# Designing a nanobody against thymidylate synthase

The target was thymidylate synthase from an unclassified Sphingomonas, possibly a single domain of it.

Target sequence: MLIHRQGEWLSAVIGSQSVMMSTETGNYLSLSRIGSRIWELIAQPISLSALCDRLMQDFDVHPDLCRTEVEAFLQALVKHQAVSLSSAAG

Starting nanobody, numbered sequentially like the target: QVQLVESGGGLVQAGGSLRLSCAASGFSEFRSGMGWYRQAPGKEREFVAAINWWLLTTYYADSVKGRFTISRDNAKNTVYLQMNSLKPEDTAVYYCAVPRPGGDYYSVDPDYWGQGTQVTVSS

Structure prediction before any mutation:
């Protein structure tokens, strides 16, 4: 599974948080430190497994927890049209 | 070891306000949510409010919308529940909790619970 940023989003750091705003819809999302890190890591297309490997270098987290929380976050970003997911050949 | 310590409960008259606090430690910062649940005597445990750390979004039960506000102090790893316009039906033990992974905030089966703090609202 390959993760792509989708849409036109402007982002800015405000304190310890990031704010993203869609230039297409005017909707916005607030991201914490971990959410902001994920957004940075998906600037170029990346697989879920590679994303989790990168995050486990930065955070002390079990692989199962990492995958589960990251998948839920990505689905939320898909719902807000910030990310699209494509199948990778297996 | 996960530790959740609630405080701020007590006795208050209807229409009054209370602020609950939950000091949290010992869990992975990778958990994306924290929440409040409550259980009145003889009733099932019910969801009250949750906050998602990563998207900084909040969720509320219909019965408390507009009256309760959940917030977090990131620097202190502390979650608050501001309860305004309290009603006798808000009387319950309030629990701070860490929901199961994957964004399941409305489930009444979270991974970790605090010991609870009693809130009693008199008429």
């Amino acid at each position: 599974m390959l993760i792509h940023r989708q849409g036109e989003w402007l982002s800015a750091v405000i304190g310890s948080q990031s704010v993203m705003m869609s230039t297409e819809t005017g909707n916005y999302l607030s991201l914490s430190r971990i959410g902001s890190r994920i957004w940075e890591l998906i600037a170029q297309p990346i697989s879920l497994s590679a994303l989790c490997d990168r995050l486990m270098q930065d955070f002390d987290v079990h692989p199962d927890l990492c995958r589960t929380e990251v998948e839920a976050f990505l689905q939320a970003l898909v719902k807000h049209q910030a990310v699209s997911l494509s199948s990778a050949a297996g | 070891q996960v530790q959740l310590v609630e405080s701020g409960g007590g006795l208050v008259q209807a229409g009054g306000s209370l602020r609950l606090s939950c000091a949290a430690s010992g869990f992975s910062e990778f958990r994306s949510g924290m929440g409040w649940y409550r259980q009145a005597p003889g009733k099932e445990r019910e969801f009250v409010a949750a906050i998602n750390w990563w998207l900084l979004t909040t969720y509320y039960a219909d019965s408390v919308k507009g009256r309760f506000t959940i917030s977090r102090d990131n620097a202190k790893n502390t979650v608050y529940l501001q309860m305004n316009s309290l009603k006798p039906e808000d009387t319950a033990v309030y629990y701070c909790a860490v929901p199961r992974p994957g964004g399941d905030y409305y489930s009444v089966d979270p991974d970790y619970w605090g010991q609870g703090t009693q809130v009693t609202v008199s008429s």

All structures and binding effects described here came from computation, not experiment.

## The aromatic residues of CDR1 and CDR2 and the CDR3 edge

The first variant, with tyrosine in place of the binder's Trp54 and glycine in place of Pro101, scored far below the starting design. Trp54 had lain against target Ile34, Ile38, Glu69, Val70 and Phe73, and Pro101 against target Leu65, Thr68 and Glu69. No reliable complex was predicted, so a smaller ring, a looser loop or both could have been responsible.

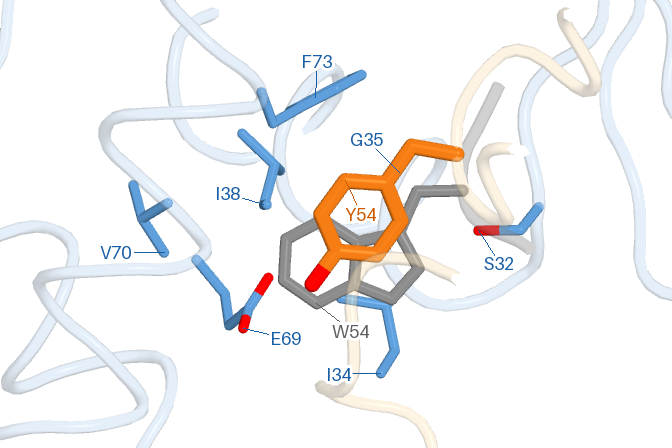
Tyrosine in place of Trp54 near target Ile34, Ile38 and Phe73, with the old side chain gray, the new one orange and target residues blue. Throughout, dashed lines are the polar contacts of just the one model drawn; the description keeps to bonds found in a majority of the models.

Phenylalanine in place of Trp54, with isoleucine in place of Leu55, was computed to be unfavorable. Both original binder residues had touched target Phe73. Phenylalanine may have filled the tryptophan's space poorly, but the variant's placement was uncertain and the two effects could not be separated.

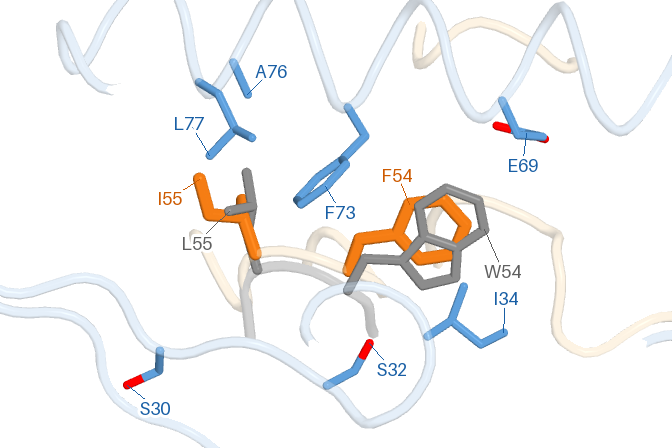
Phenylalanine in place of Trp54 and isoleucine in place of Leu55, near target Ile34, Phe73 and Ala76.

Lysine in place of Phe30 and tyrosine in place of Gly102 together scored below the starting design. Phe30 had occupied a largely hydrophobic patch that included target Ile34, Leu55, Phe59 and Val61, while the Gly102 backbone had hydrogen-bonded to target Glu69. Burying a charge and crowding the loop were both plausible costs, though no dependable structure emerged.

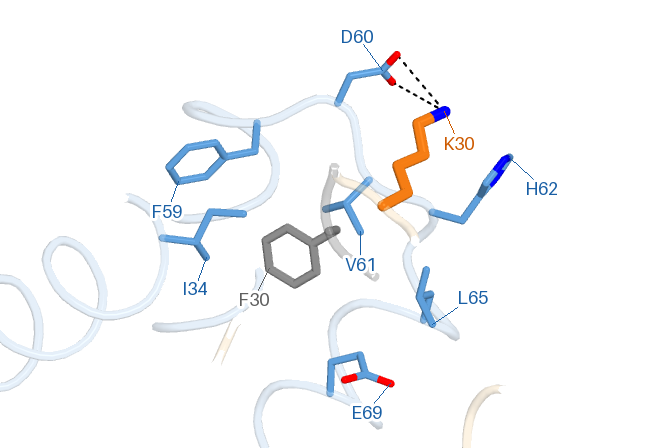
Lysine in place of Phe30, near target Ile34, Phe59 and Val61.

Aspartate in place of Pro101 was computed to be about neutral. Proline's packing against the target helix gave way to a glancing contact with Thr68, and binder Gly102 lost its hydrogen bond. Binder Leu55 gained contacts with target Leu29 and Ala76, perhaps in compensation. The starting design remained the incumbent, the best design so far.

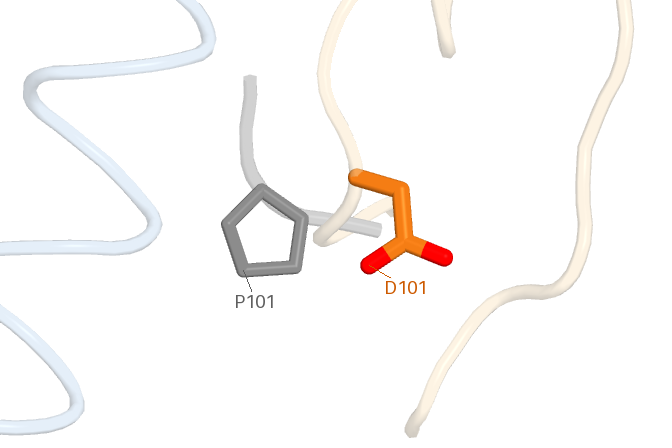
Aspartate in place of Pro101, with the old binder laid onto the new pose.

Tryptophan in place of Phe30, with aspartate in place of Leu56, scored above the incumbent, and both were carried forward. Trp30 kept most of phenylalanine's partners but exchanged target Glu69 for Leu65. Leu56 had rested on target Gln17 and Ser30, whereas Asp56 only grazed Ser30. Elsewhere, binder Arg31 lost its salt bridge to target Glu69. The gain may have come from fuller coverage of the hydrophobic patch, from removing a leucine from polar surroundings, or from both.

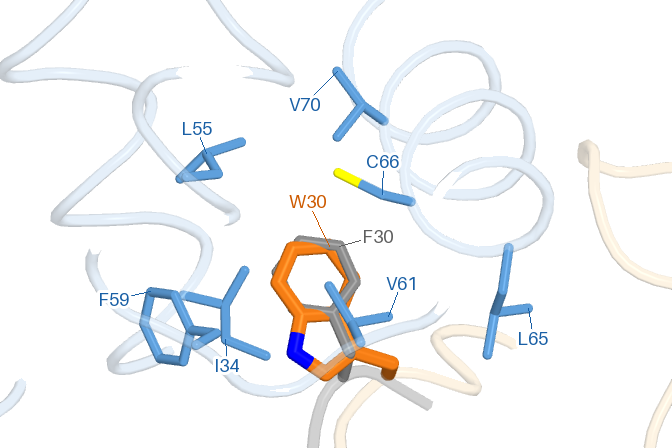
Tryptophan in place of Phe30, among target Ile34, Leu55, Phe59, Val61 and Leu65.

## The rim of the interface and the contacts with target Glu69

Alanine in place of Pro110 scored about level with the incumbent and was not kept. Neither residue made steady contact with the target, consistent with a position of little importance to the interface.

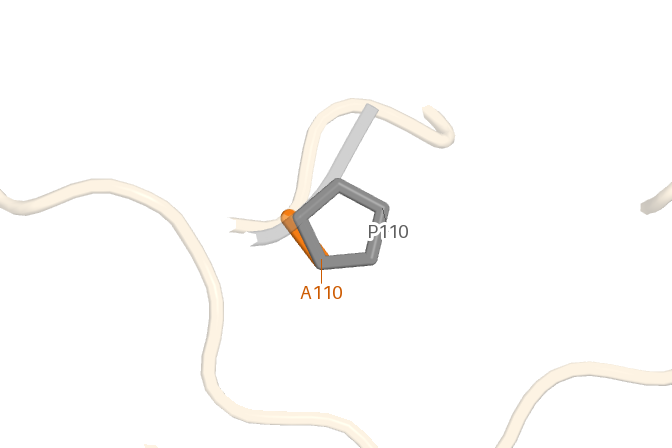
Alanine in place of Pro110, with no target residue near enough to draw.

Aspartate in place of Pro101, now alongside Trp30 and Asp56, was computed to be strongly unfavorable. Proline had contacted target Leu65 and Glu69, and the variant could not be placed with confidence. The contacts did not explain why a previously neutral replacement cost so much here.

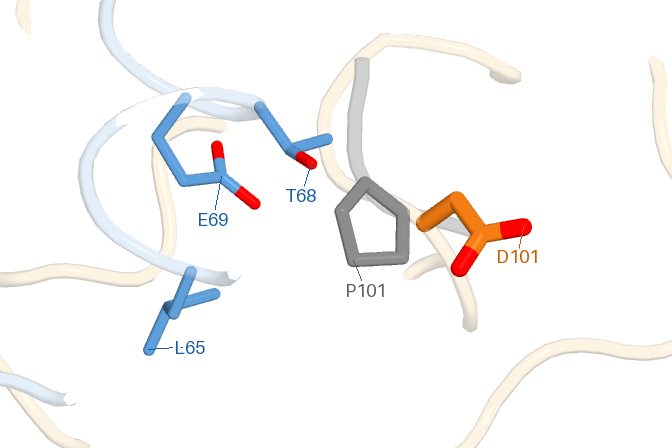
Aspartate in place of Pro101, beside target Leu65, Thr68 and Glu69.

Leucine in place of Trp53 was computed to be favorable, and this variant became the incumbent. Both side chains merely brushed target Ser32. Binder Asp56 settled against target Ser30, but binder Leu55 lost target Leu31, and binder Thr57 lost target Ala76 and Lys79. These shifts offered no clear reason for the gain.

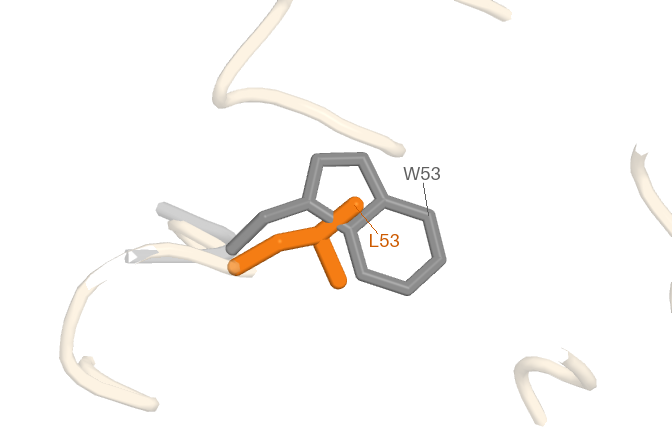
Leucine in place of Trp53, with no target residue near enough to draw.

With glycine in place of Arg31 and arginine in place of Ser32, the binder scored far below the incumbent. Arg31 had leaned on target Leu65, and Ser32 had hydrogen-bonded to target Glu69 through both backbone and side chain. No trustworthy pose resulted. Despite its complementary charge, arginine may have been too long to reproduce serine's bonds, or glycine may have loosened CDR1.

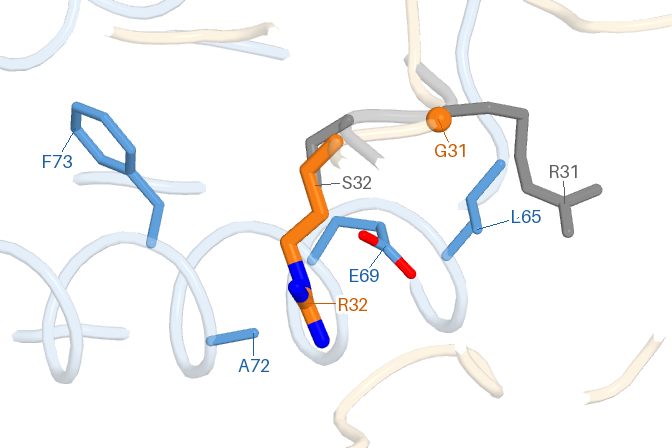
Glycine in place of Arg31 and arginine in place of Ser32, near target Leu65, Glu69 and Phe73.

Aspartate in place of Gly103 was computed to be unfavorable. Glycine had just reached target Ala72, whereas aspartate found no lasting partner. The neighboring Gly102 lost its hydrogen bond to target Glu69, and binder Asp56 drew away from target Ser30. A negative charge near that glutamate, or the loss of glycine's flexibility, may have displaced the loop.

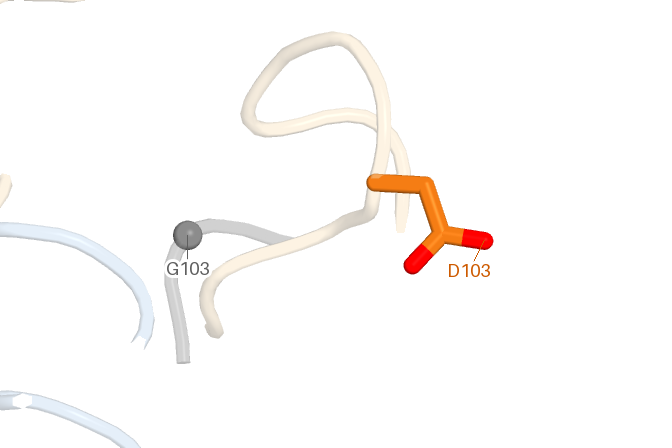
Aspartate in place of Gly103, with the old binder laid onto the new pose.

## CDR2 and CDR3 along the target helix

Isoleucine in place of the binder's Leu55 scored above the incumbent and was retained. Leucine had contacted target Phe73 and Ala76; isoleucine kept both and added Leu29, Leu31 and Leu77. Binder Thr57 also gained packing against target Ala76 and a hydrogen bond to His80. Because leucine and isoleucine are isomers, the benefit probably came from shape, with branching nearer the backbone suiting the groove between the target's strand and helix. The result also suggested that Phe54 had been the liability in the second variant, although the background differed.

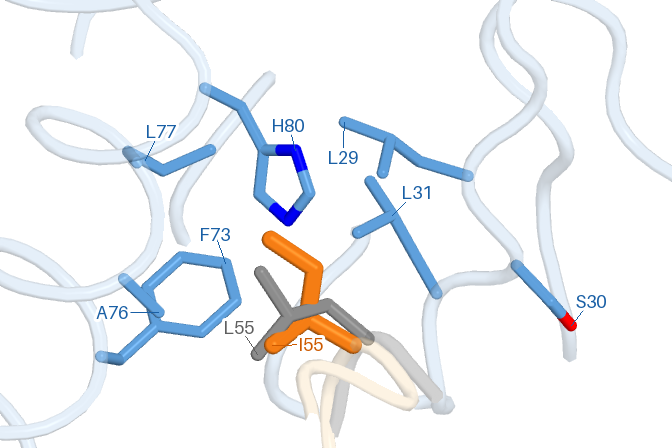
Isoleucine in place of Leu55, among target Leu29, Leu31, Phe73, Ala76 and Leu77.

On this new incumbent, aspartate in place of Pro101 made little computed difference and was not adopted. Packing against target Leu65 and Glu69 was reduced to light touches on Thr68 and Glu69. Proline's contacts thus appeared dispensable in this background.

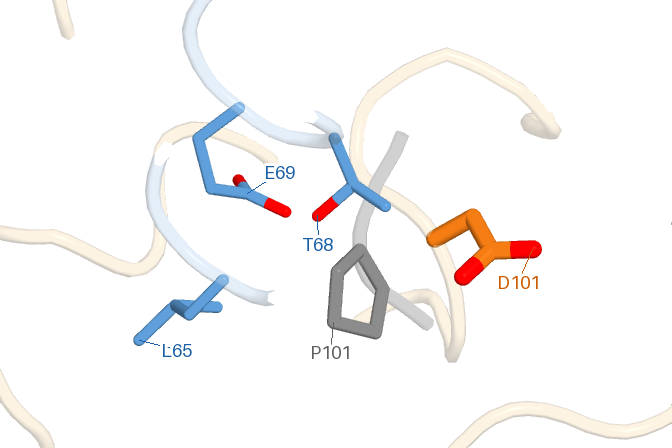
Aspartate in place of Pro101, near target Leu65, Thr68 and Glu69.

Leucine in place of Ile55, combined with tyrosine in place of Gly102, scored far below the incumbent. Leucine gave up target Leu29, Leu31 and Leu77, while tyrosine lost glycine's backbone bond to target Glu69 and formed no stable contact of its own. Undoing a favorable replacement probably explained part of the drop, and its size suggested a further cost from tyrosine.

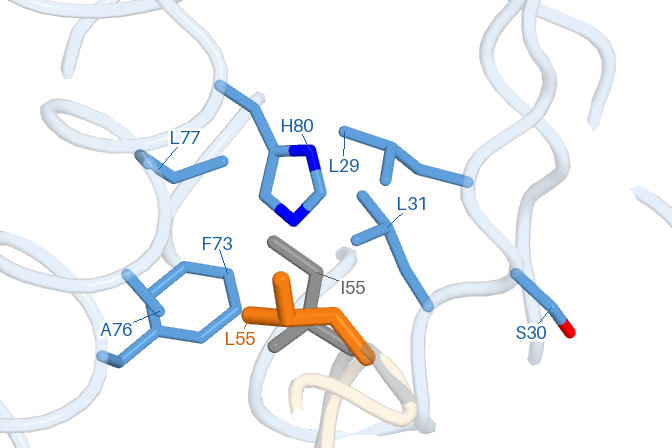
Leucine in place of Ile55, near target Leu29, Leu31, Phe73 and Leu77.

Aspartate in place of Pro101 and leucine in place of Gly103 were together computed to be about neutral, so the incumbent stood. Asp101 lay against target Thr68 instead of Leu65 and Glu69. Leu103 covered target Thr68, Glu71 and Ala72, where glycine had only skimmed Ala72. Added contact along this stretch did not bring a better design.

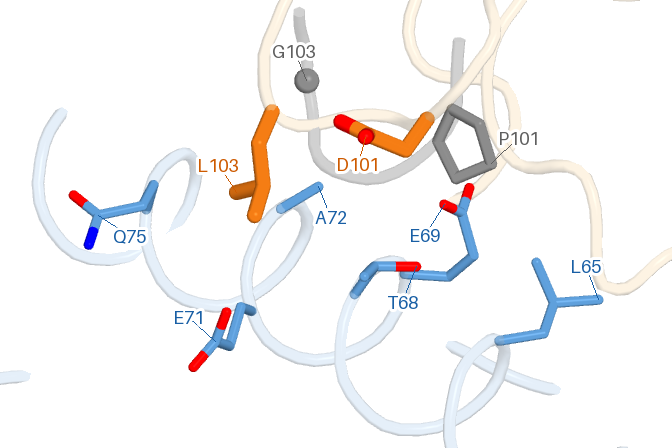
Aspartate in place of Pro101 and leucine in place of Gly103, beside target Thr68, Glu69, Glu71 and Ala72.

Tyrosine in place of Trp54, this time alone, was computed to be strongly unfavorable. Tyrosine preserved the backbone hydrogen bond with target Ser32 and added a bond to Glu69, but no longer packed against Ser32 or Ile38. Binder Trp30, Arg31 and Thr57 also lost contacts. The new polar bond apparently could not make up for the reach and surface of tryptophan's double ring, in keeping with both earlier variants that had a smaller ring here.

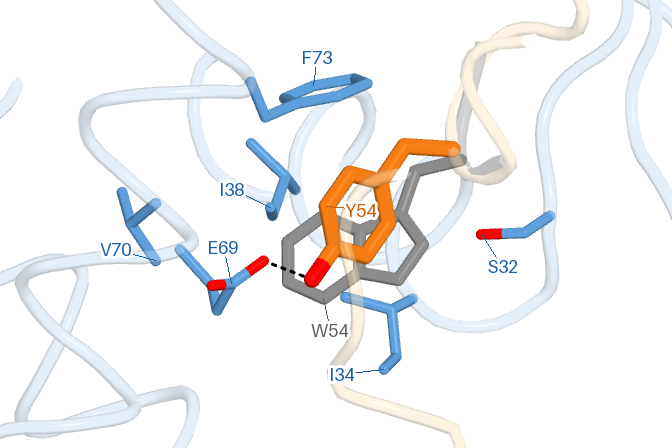
Tyrosine in place of Trp54, near target Ser32, Ile34, Ile38, Glu69 and Phe73.

Isoleucine in place of the binder's Tyr59 scored below the incumbent. Tyrosine had made only faint contact with target Ala76 and Lys79, and isoleucine made none that persisted. Binder Thr57, however, lost its packing against Ala76 and its hydrogen bond to His80, suggesting that Tyr59 had helped to position it.

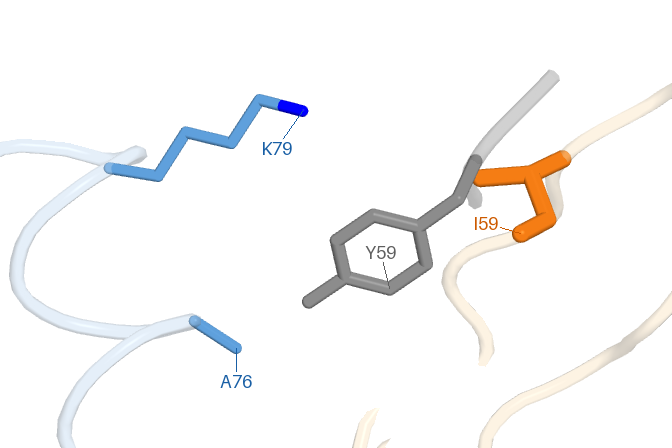
Isoleucine in place of Tyr59, near target Ala76 and Lys79.

## The whole interface

The best design carried tryptophan in place of Phe30, leucine in place of Trp53, isoleucine in place of Leu55 and aspartate in place of Leu56. It scored far above the starting design, and its interface was predicted with confidence.

Final sequence: QVQLVESGGGLVQAGGSLRLSCAASGFSEWRSGMGWYRQAPGKEREFVAAINLWIDTTYYADSVKGRFTISRDNAKNTVYLQMNSLKPEDTAVYYCAVPRPGGDYYSVDPDYWGQGTQVTVSS

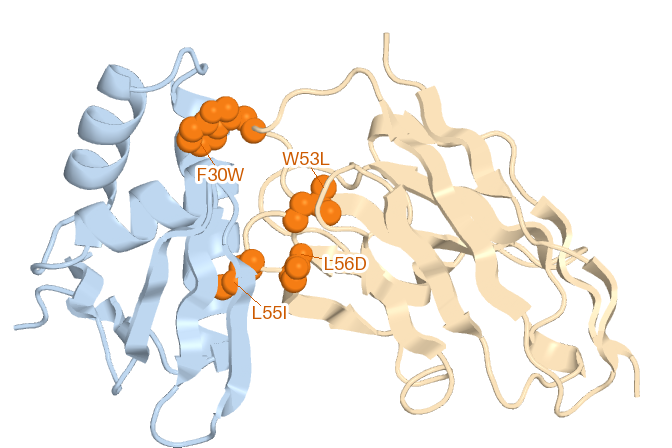
The final complex, with the target pale blue, the binder pale orange and the side chains that differ from the start as orange spheres.

The predictions favored a binder built around three hydrophobic side chains: a large aromatic at position 30 for the patch around target Phe59 and Val61, tryptophan at 54 against target Ile34, Ile38 and Phe73, and isoleucine at 55 between strand and helix. Polar contacts surrounded them, with binder Ser32 and Gly102 hydrogen-bonding to target Glu69, binder Glu29 pairing with target Arg33, and binder Thr57 and Thr58 bonding to target His80 and Lys79, respectively. At the binder's margins, leucine was preferred to tryptophan at 53 and tyrosine to isoleucine at 59. Asp56 and Trp30 were favored as a pair and never tested apart.

The predictions disfavored a smaller ring at binder position 54 and aspartate at 103, while aspartate at 101 was neutral at best. On the weaker evidence of paired replacements, they also argued against lysine at 30, glycine at 31, and bulky residues at 32 or 102, where small ones met target Glu69.